# Mutating a helical minibinder against a Mediator subunit

A lone phenylalanine supplied the only aromatic ring in the target site, a largely helical, hydrophobic surface on mediator of RNA polymerase II transcription subunit 11-like, from Pteriomorphia. Every structure and binding outcome here was computed, not measured.

Target sequence: MAEGPVARLQQLENIEKDIATAIQSAGQALQELAKDKPVLKQVETHTTNFMKILMEVEKKLTQQINYLTQVSTGKFSRPMIQALQ

Starting binder, 90 residues forming two helices: EEEEEEEEEAVKELLAALAEAVMEGLKGKAGAFVLKIEAFIAAGDDEEEKEELKEKASEAFEELKEELEEIIKEFKKAKKELEEELEEEE

Structure prediction before any mutation:
């Protein structure tokens, strides 16, 4: 339960770095596809890593939203976001 | 010290907004990118389909990259605003 502004800046920075790493993994998958002789296992590896990193980003963001909503009223942040669209 | 509580509330609101953008962009564009890659792997010996799928995967990647870079910009903006508020203590 790190609640201070410095801890929040750190969490934002970590998520930002994870997003940048996910872009790199997706780019590596595409880079492998662009080769004269793409190795399908390499394509799969980079794509799996990309999905894993994005799942971590979503998990980190969901944890922040769930923590905020669990403290307040509970389990509705995604439906509220959808309703605003 | 009381301003720390206000900044924590602002950061929480920014995280909620960024989560909205990530969930919308990532699910749609990441899914499209991955589907093109999986279709390429499954295409086997169909060279025509594989070439088309390379092109579509590249297009999906550019859309995904633009979305993620926009999210990164929002993260950097939020960090800059918070850092400026912390620095202007007199």
């Amino acid at each position: 339960m790190a609640e201070g502004p410095v801890a929040r800046l750190q969490q934002l920075e970590n998520i930002e770095k994870d997003i940048a790493t996910a872009i790199q993994s997706a780019g590596q998958a595409l880079q492998e596809l662009a080769k004269d002789k793409p190795v399908l296992k390499q394509v799969e590896t980079h794509t799996t890593n990309f999905m894993k990193i994005l799942m971590e980003v979503e998990k980190k963001l969901t944890q922040q939203i769930n923590y905020l909503t669990q403290v307040s009223t509970g389990k509705f942040s995604r439906p509220m976001i959808q309703a605003l669209q | 010290e009381e301003e720390e509580e206000e900044e924590e509330e602002a950061v929480k609101e920014l995280l909620a907004a960024l989560a909205e953008a990530v969930m919308e962009g990532l699910k749609g564009k990441a899914g499209a990118f991955v589907l093109k890659i999986e279709a390429f792997i499954a295409a086997g010996d169909d060279e025509e389909e594989k070439e088309e799928l390379k092109e579509k995967a590249s297009e999906a990647f550019e859309e995904l990259k633009e979305e993620l870079e926009e999210i990164i910009k929002e993260f950097k903006k939020a960090k800059k605003e918070l850092e400026e508020e912390l620095e202007e203590e007199e």

Each mutant was built on the baseline, the best binder so far. Its mutations were made together, so none could be credited alone.

## Glutamate 4 to tryptophan, phenylalanine 33 to valine, valine 34 to arginine

The predicted verdict was neutral for binding, and the baseline stayed. In the first helix, binder Phe33 had rested on target Ala26 and Phe50, and binder Val34 on target Thr47, Phe50 and Met51. Their replacements only grazed Met51, and Trp4 found no steady partner. The pose shifted, and new packing elsewhere may have compensated.

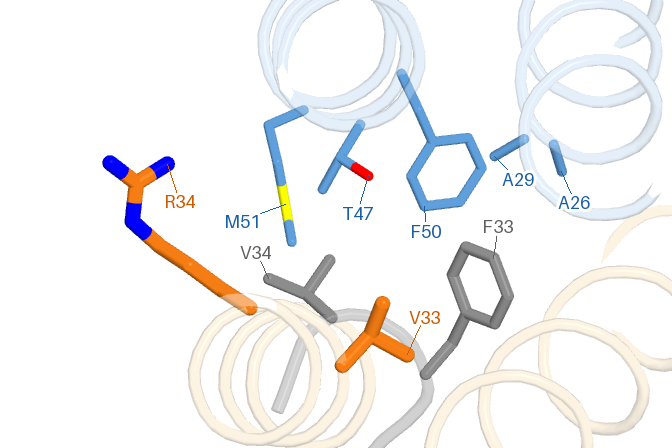
Valine 34 to arginine and phenylalanine 33 to valine near target Phe50 and Met51, with old side chains gray, new ones orange and target residues blue. The close-ups each come from a single predicted structure, whose polar contacts are dashed; the description keeps to bonds found in a majority of the models.

## Glutamate 8 to tyrosine, alanine 57 to glutamate, leucine 86 to tryptophan

Grafting these onto the baseline loosened its predicted grip, and they were dropped. Tyrosine could not keep binder Glu8's salt bridge to target Arg8, while the other sites had touched target leucines only lightly. No reliable pose emerged to show the cause.

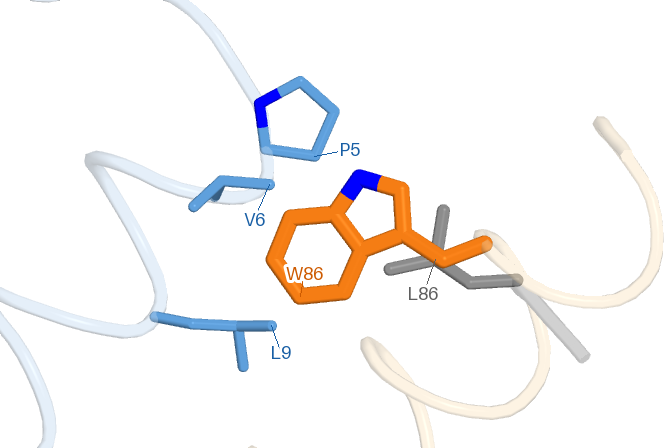
Leucine 86 to tryptophan, laid onto the earlier pose, near target Pro5, Val6 and Leu9.

## Phenylalanine 61 to tyrosine, leucine 64 to isoleucine, glutamate 69 to glutamine

This mutant seemed, in the model, to bind about as strongly as the baseline, which stayed. In the binder's second helix, Tyr61 kept the ring's contacts with target Ile23, Ala26, Gly27 and Leu30, and Ile64 still met target Phe50. Position 69 remained peripheral. Similar shapes apparently served equally well.

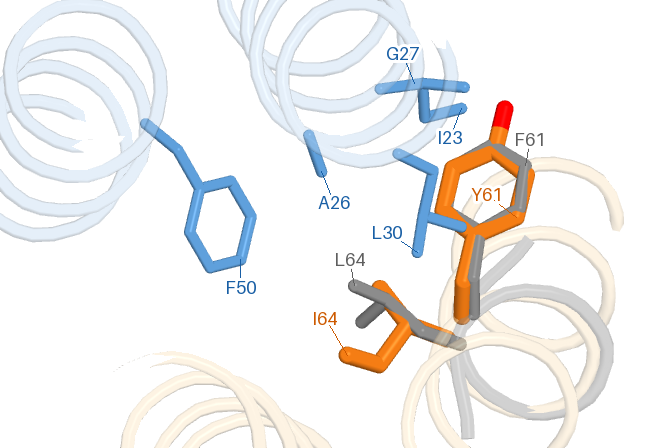
Phenylalanine 61 to tyrosine and leucine 64 to isoleucine near target Ile23, Leu30 and Phe50.

## Lysine 12 to asparagine, isoleucine 71 to leucine

With these included, the binder was predicted to outbind the baseline, and replaced it. Binder Asn12 retained contact with target Leu68. Leu71 settled against target Ile19, which isoleucine had only brushed, perhaps because leucine branches farther from the backbone. Binder Lys27 also gained a salt bridge to target Glu58.

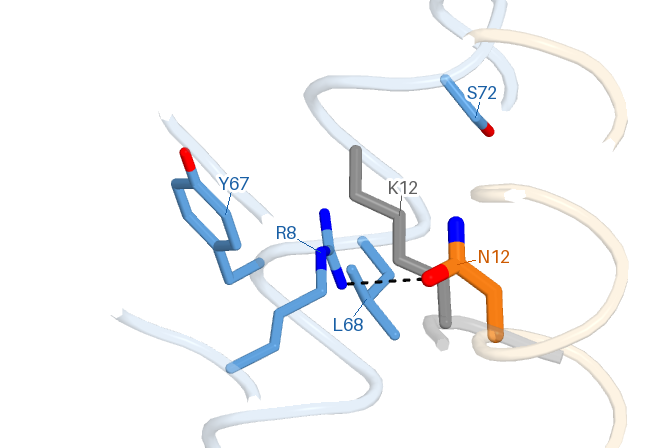
Lysine 12 to asparagine near target Arg8 and Leu68.

## Leucine 26 to threonine, alanine 30 to phenylalanine, isoleucine 41 to phenylalanine

Predicted binding was preserved, leaving the baseline in place. Binder Thr26 picked up target Leu54, Phe30 spread beyond target Phe50 to Thr47 and Met51, and Phe41 reached the target's Pro38 loop. However, binder Val34 lost Phe50 and Met51, suggesting that added bulk partly displaced existing packing.

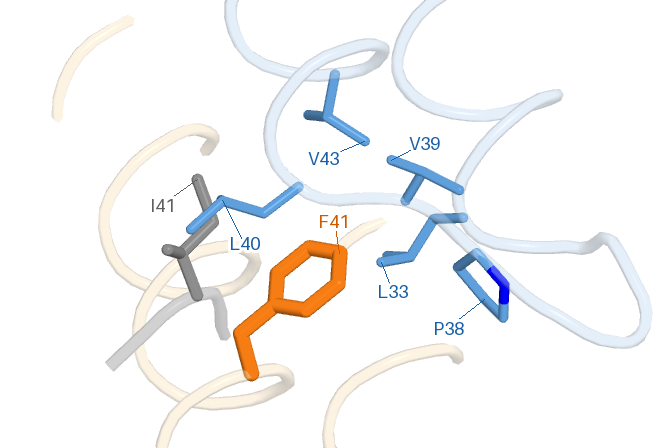
Isoleucine 41 to phenylalanine near target Leu33, Pro38 and Leu40.

## Phenylalanine 33 to valine, lysine 54 to leucine, leucine 82 to methionine

The computed verdict was strongly destabilizing for binding, and the mutant was discarded without a dependable pose. The original side chains had met target Ala26, Leu33 and the Pro5–Leu9 stretch, respectively. Binder Val33 had been tolerated earlier, so losing the ring was an incomplete explanation.

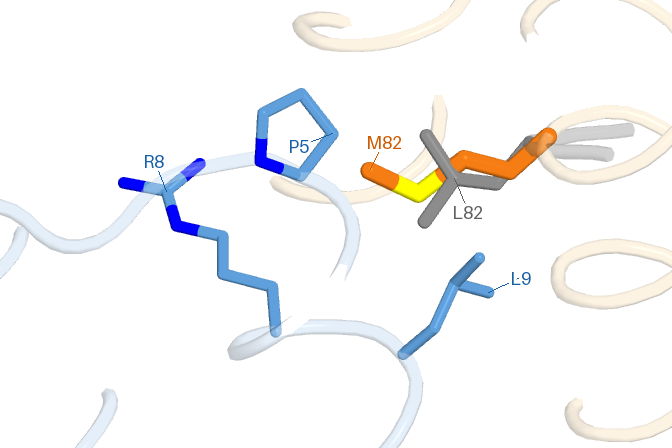
Leucine 82 to methionine near target Pro5, Arg8 and Leu9.

## Asparagine 12 to glutamate, isoleucine 37 to valine, glutamate 69 to lysine

These mutations weakened the modelled grip and were not kept. The pose was uncertain. Shortening binder Ile37 may have thinned its packing against target Leu33 and Thr47, but charges also changed beside target Leu68 and Ile23.

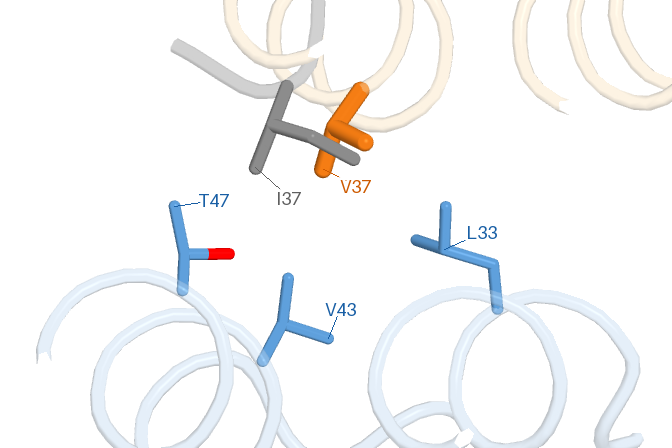
Isoleucine 37 to valine near target Leu33, Val43 and Thr47.

## Lysine 54 to glutamine, glutamate 69 to leucine, isoleucine 72 to valine

This mutant appeared weaker than the baseline in prediction and was set aside. Binder Leu69 gained packing on target Ile23, but the shorter Val72 lost target Ala20, and position 54 traded target Leu33 for Ala34. Lysine's long hydrocarbon stem may have suited Leu33 better.

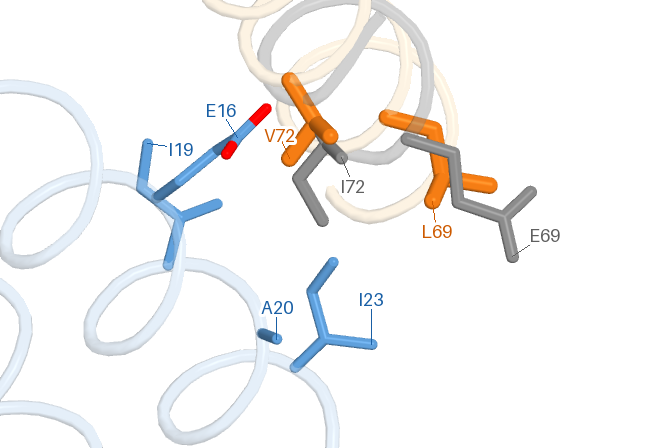
Isoleucine 72 to valine and glutamate 69 to leucine near target Ile19, Ala20 and Ile23.

## Alanine 19 to lysine, phenylalanine 61 to leucine

Carrying this pair, the binder was expected to fall far below the baseline, which stayed. No trustworthy pose formed. Binder Lys19 put a charge where alanine had met target Leu61, and binder Leu61 removed the flat ring covering target Ala26, Gly27 and Leu30. Either could have spoiled the fit.

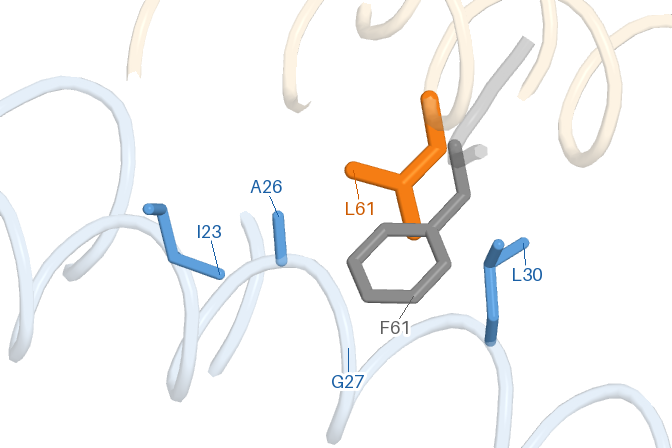
Phenylalanine 61 to leucine near target Ala26, Gly27 and Leu30.

## Leucine 26 to tyrosine, lysine 54 to isoleucine, leucine 82 to tyrosine

Predicted binding was severely impaired, and the mutant was dropped. Binder Leu26 had lacked a steady partner, but the other mutations again altered side chains facing target Leu33 and Leu9. Without a credible pose, the cause remained unclear.

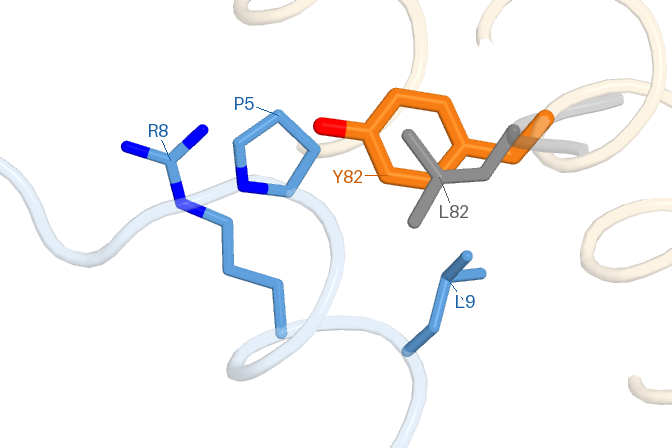
Leucine 82 to tyrosine near target Pro5, Arg8 and Leu9.

## Glutamate 8 to leucine, phenylalanine 33 to tryptophan, phenylalanine 75 to isoleucine

The predicted verdict was strongly stabilizing for binding, and this became the baseline. Binder Trp33 extended beyond target Ala26 to Ala29, Thr47 and Phe50, its larger ring plausibly bridging the target's helices better. Ile75 kept target Leu12 and Ile15 while releasing Glu16, Ile19 and Leu61. Binder Leu8 gave up the salt bridge to target Arg8, which was evidently dispensable here.

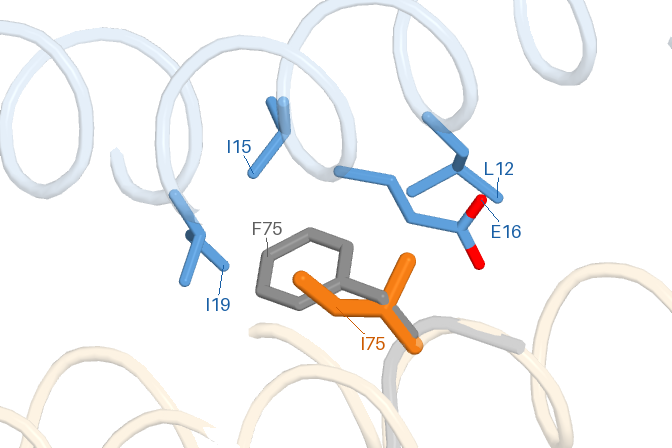
Phenylalanine 75 to isoleucine near target Leu12 and Ile15, with the old binder laid onto the new pose.

## Glutamate 20 to aspartate, valine 34 to threonine, phenylalanine 61 to tyrosine

Adding these left the computed grip about the same, and the baseline stood. Binder Tyr61 kept the ring's packing and hydrogen-bonded to the backbone of target Ile23. The more polar Thr34 held target Thr47 but lost Met51, possibly offsetting that gain. Position 20 still lacked steady contact.

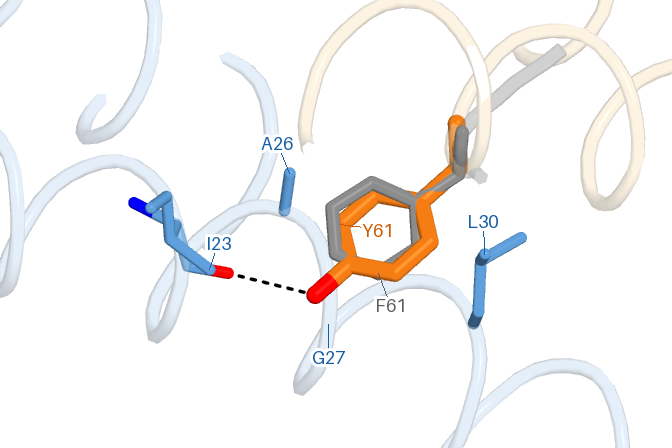
Phenylalanine 61 to tyrosine near target Ile23, Gly27 and Leu30.

## Glutamate 9 to aspartate, serine 58 to threonine, leucine 68 to alanine

This mutant's modelled binding roughly matched the baseline's, so it was not adopted. Binder Asp9 and Thr58 made only glancing contacts. The small Ala68 lost target Ile19 but kept Ile23, which binder Phe61 and Leu64 now also met, perhaps compensating.

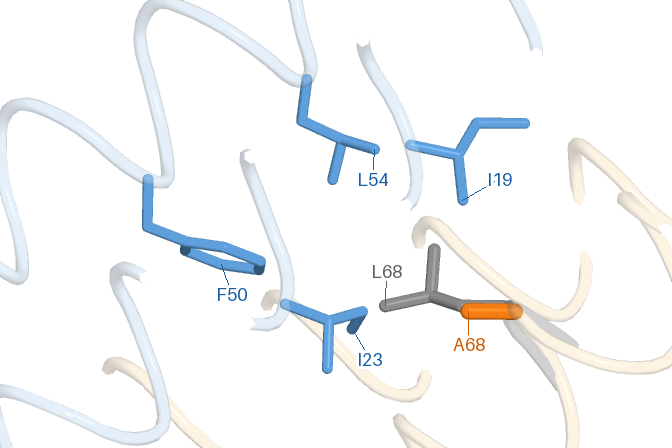
Leucine 68 to alanine near target Ile19 and Ile23.

## Isoleucine 37 to alanine, leucine 82 to isoleucine, leucine 86 to phenylalanine

With these present, the binder was predicted to underperform the baseline, which stayed. Binder Ile82 exchanged target Arg8 for Pro5, and Phe86 added target Val6. Ala37 lost a light touch on target Leu30, and binder Phe40 left target Leu40. Trimming position 37 may have loosened that end, though the contacts were inconclusive.

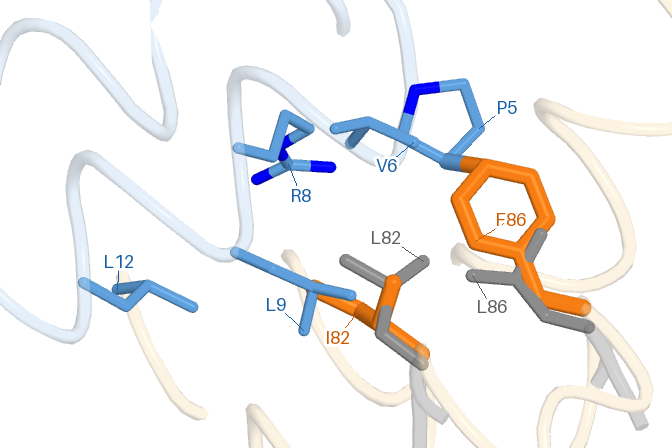
Leucine 82 to isoleucine and leucine 86 to phenylalanine near target Pro5, Val6 and Leu9.

## Phenylalanine 40 to tyrosine, leucine 82 to isoleucine, leucine 86 to isoleucine

Predicted binding improved, giving a new baseline. Binder Tyr40 retained target Leu33 and Leu40, Ile86 retained target Pro5, and Ile82 again met target Pro5 and Leu9. These small changes did not explain the gain. Since the preceding mutant shared Ile82, the difference between them lay at positions 37, 40 or 86.

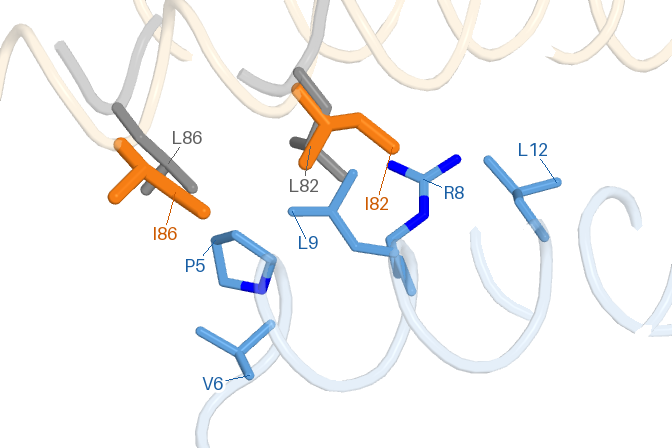
Leucine 82 to isoleucine and leucine 86 to isoleucine near target Pro5 and Leu9.

## Serine 58 to threonine, glutamate 83 to arginine, glutamate 89 to asparagine

The computed verdict was stabilizing for binding, and all were carried forward. Binder Arg83 still lay against target Leu9, Thr58 still skimmed target Leu30, and Asn89 had no steady partner. Nearby, binder Lys79 gained target Glu13 and Ile86 gained target Val6. Shedding negative charge may have suited the target's Glu13 and Glu16.

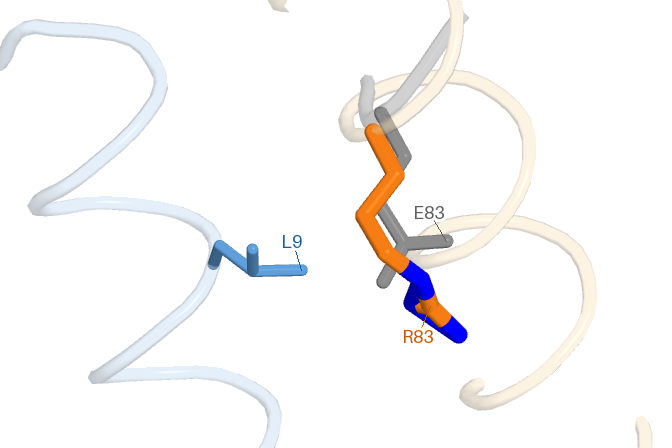
Glutamate 83 to arginine beside target Leu9.

## Valine 11 to leucine, lysine 73 to glutamate, glutamate 74 to leucine

Introducing these slackened the predicted grip, and they were dropped. Binder Leu11 lost valine's faint contact with target Arg8, and positions 73 and 74 still had no steady partners. Target Leu61 exchanged binder Ala19 for Leu71, so the effect may have been indirect.

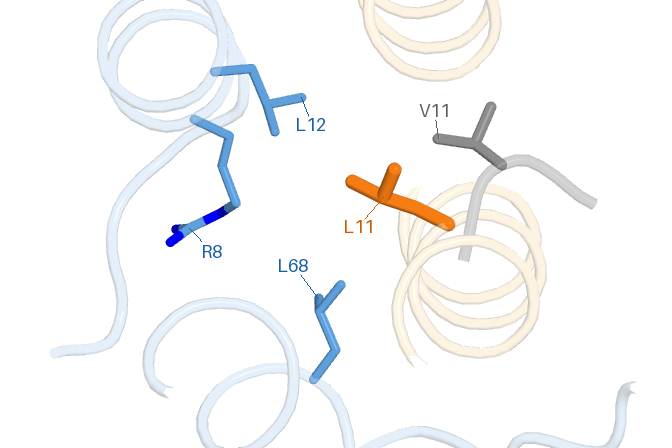
Valine 11 to leucine near target Arg8, Leu12 and Leu68.

## Valine 34 to leucine, lysine 54 to tyrosine, isoleucine 82 to tyrosine

This mutant seemed to bind less strongly in the model, and the baseline remained. Binder Leu34 and Tyr82 kept their predecessors' partners, while Tyr54 added target Leu30 and Ala34. Yet binder Ala19, Ala30 and Tyr40 lost target Leu61, Met51 and Leu40, respectively, suggesting that extra bulk disturbed packing elsewhere.

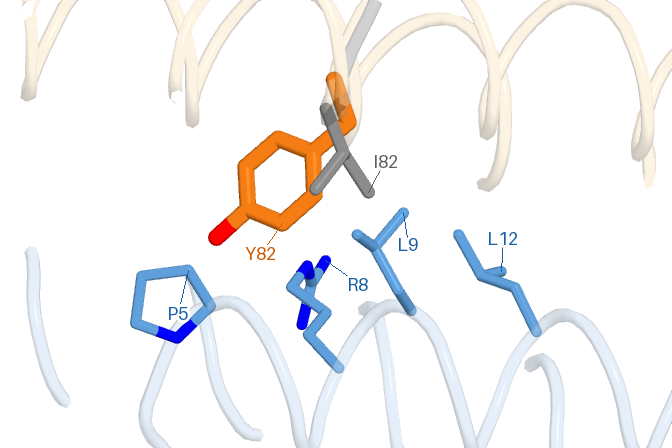
Isoleucine 82 to tyrosine near target Pro5, Arg8 and Leu9.

## What the predictions favored

The best design was the baseline that acquired Thr58, Arg83 and Asn89. It had a confidently modelled interface and was predicted to bind far better than the start.

Final sequence: EEEEEEELEAVNELLAALAEAVMEGLKGKAGAWVLKIEAYIAAGDDEEEKEELKEKATEAFEELKEELEELIKEIKKAKKEIREEIEENE

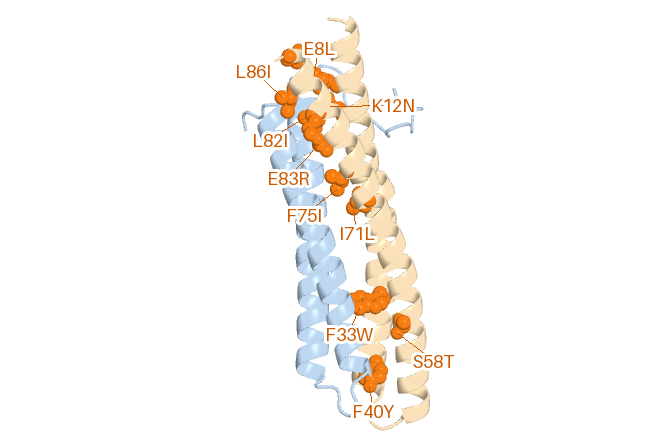
The final complex, with the target pale blue, the binder pale orange and side chains that differ from the start as orange spheres.

The predictions favored a long hydrophobic face with aromatic anchors: binder Trp33 against target Ala26 and Phe50, phenylalanine or tyrosine at 61 over target Gly27 and Leu30, and Tyr40 against target Leu33 and Leu40. Branched aliphatic side chains suited binder positions 71 and 72 against target Ile19, 75 against Leu12 and Ile15, and 82 and 86 around Pro5 and Leu9. Binder Lys27 and Lys79 paired with target Glu58 and Glu16, while Asn12 hydrogen-bonded to target Arg8.

Replacing binder Lys54, shrinking Ile37, placing tyrosine at 82, or combining Lys19 with Leu61 always accompanied weaker predicted binding. Although none was tested alone, the predictions favored avoiding them, along with added bulk that displaced neighboring contacts.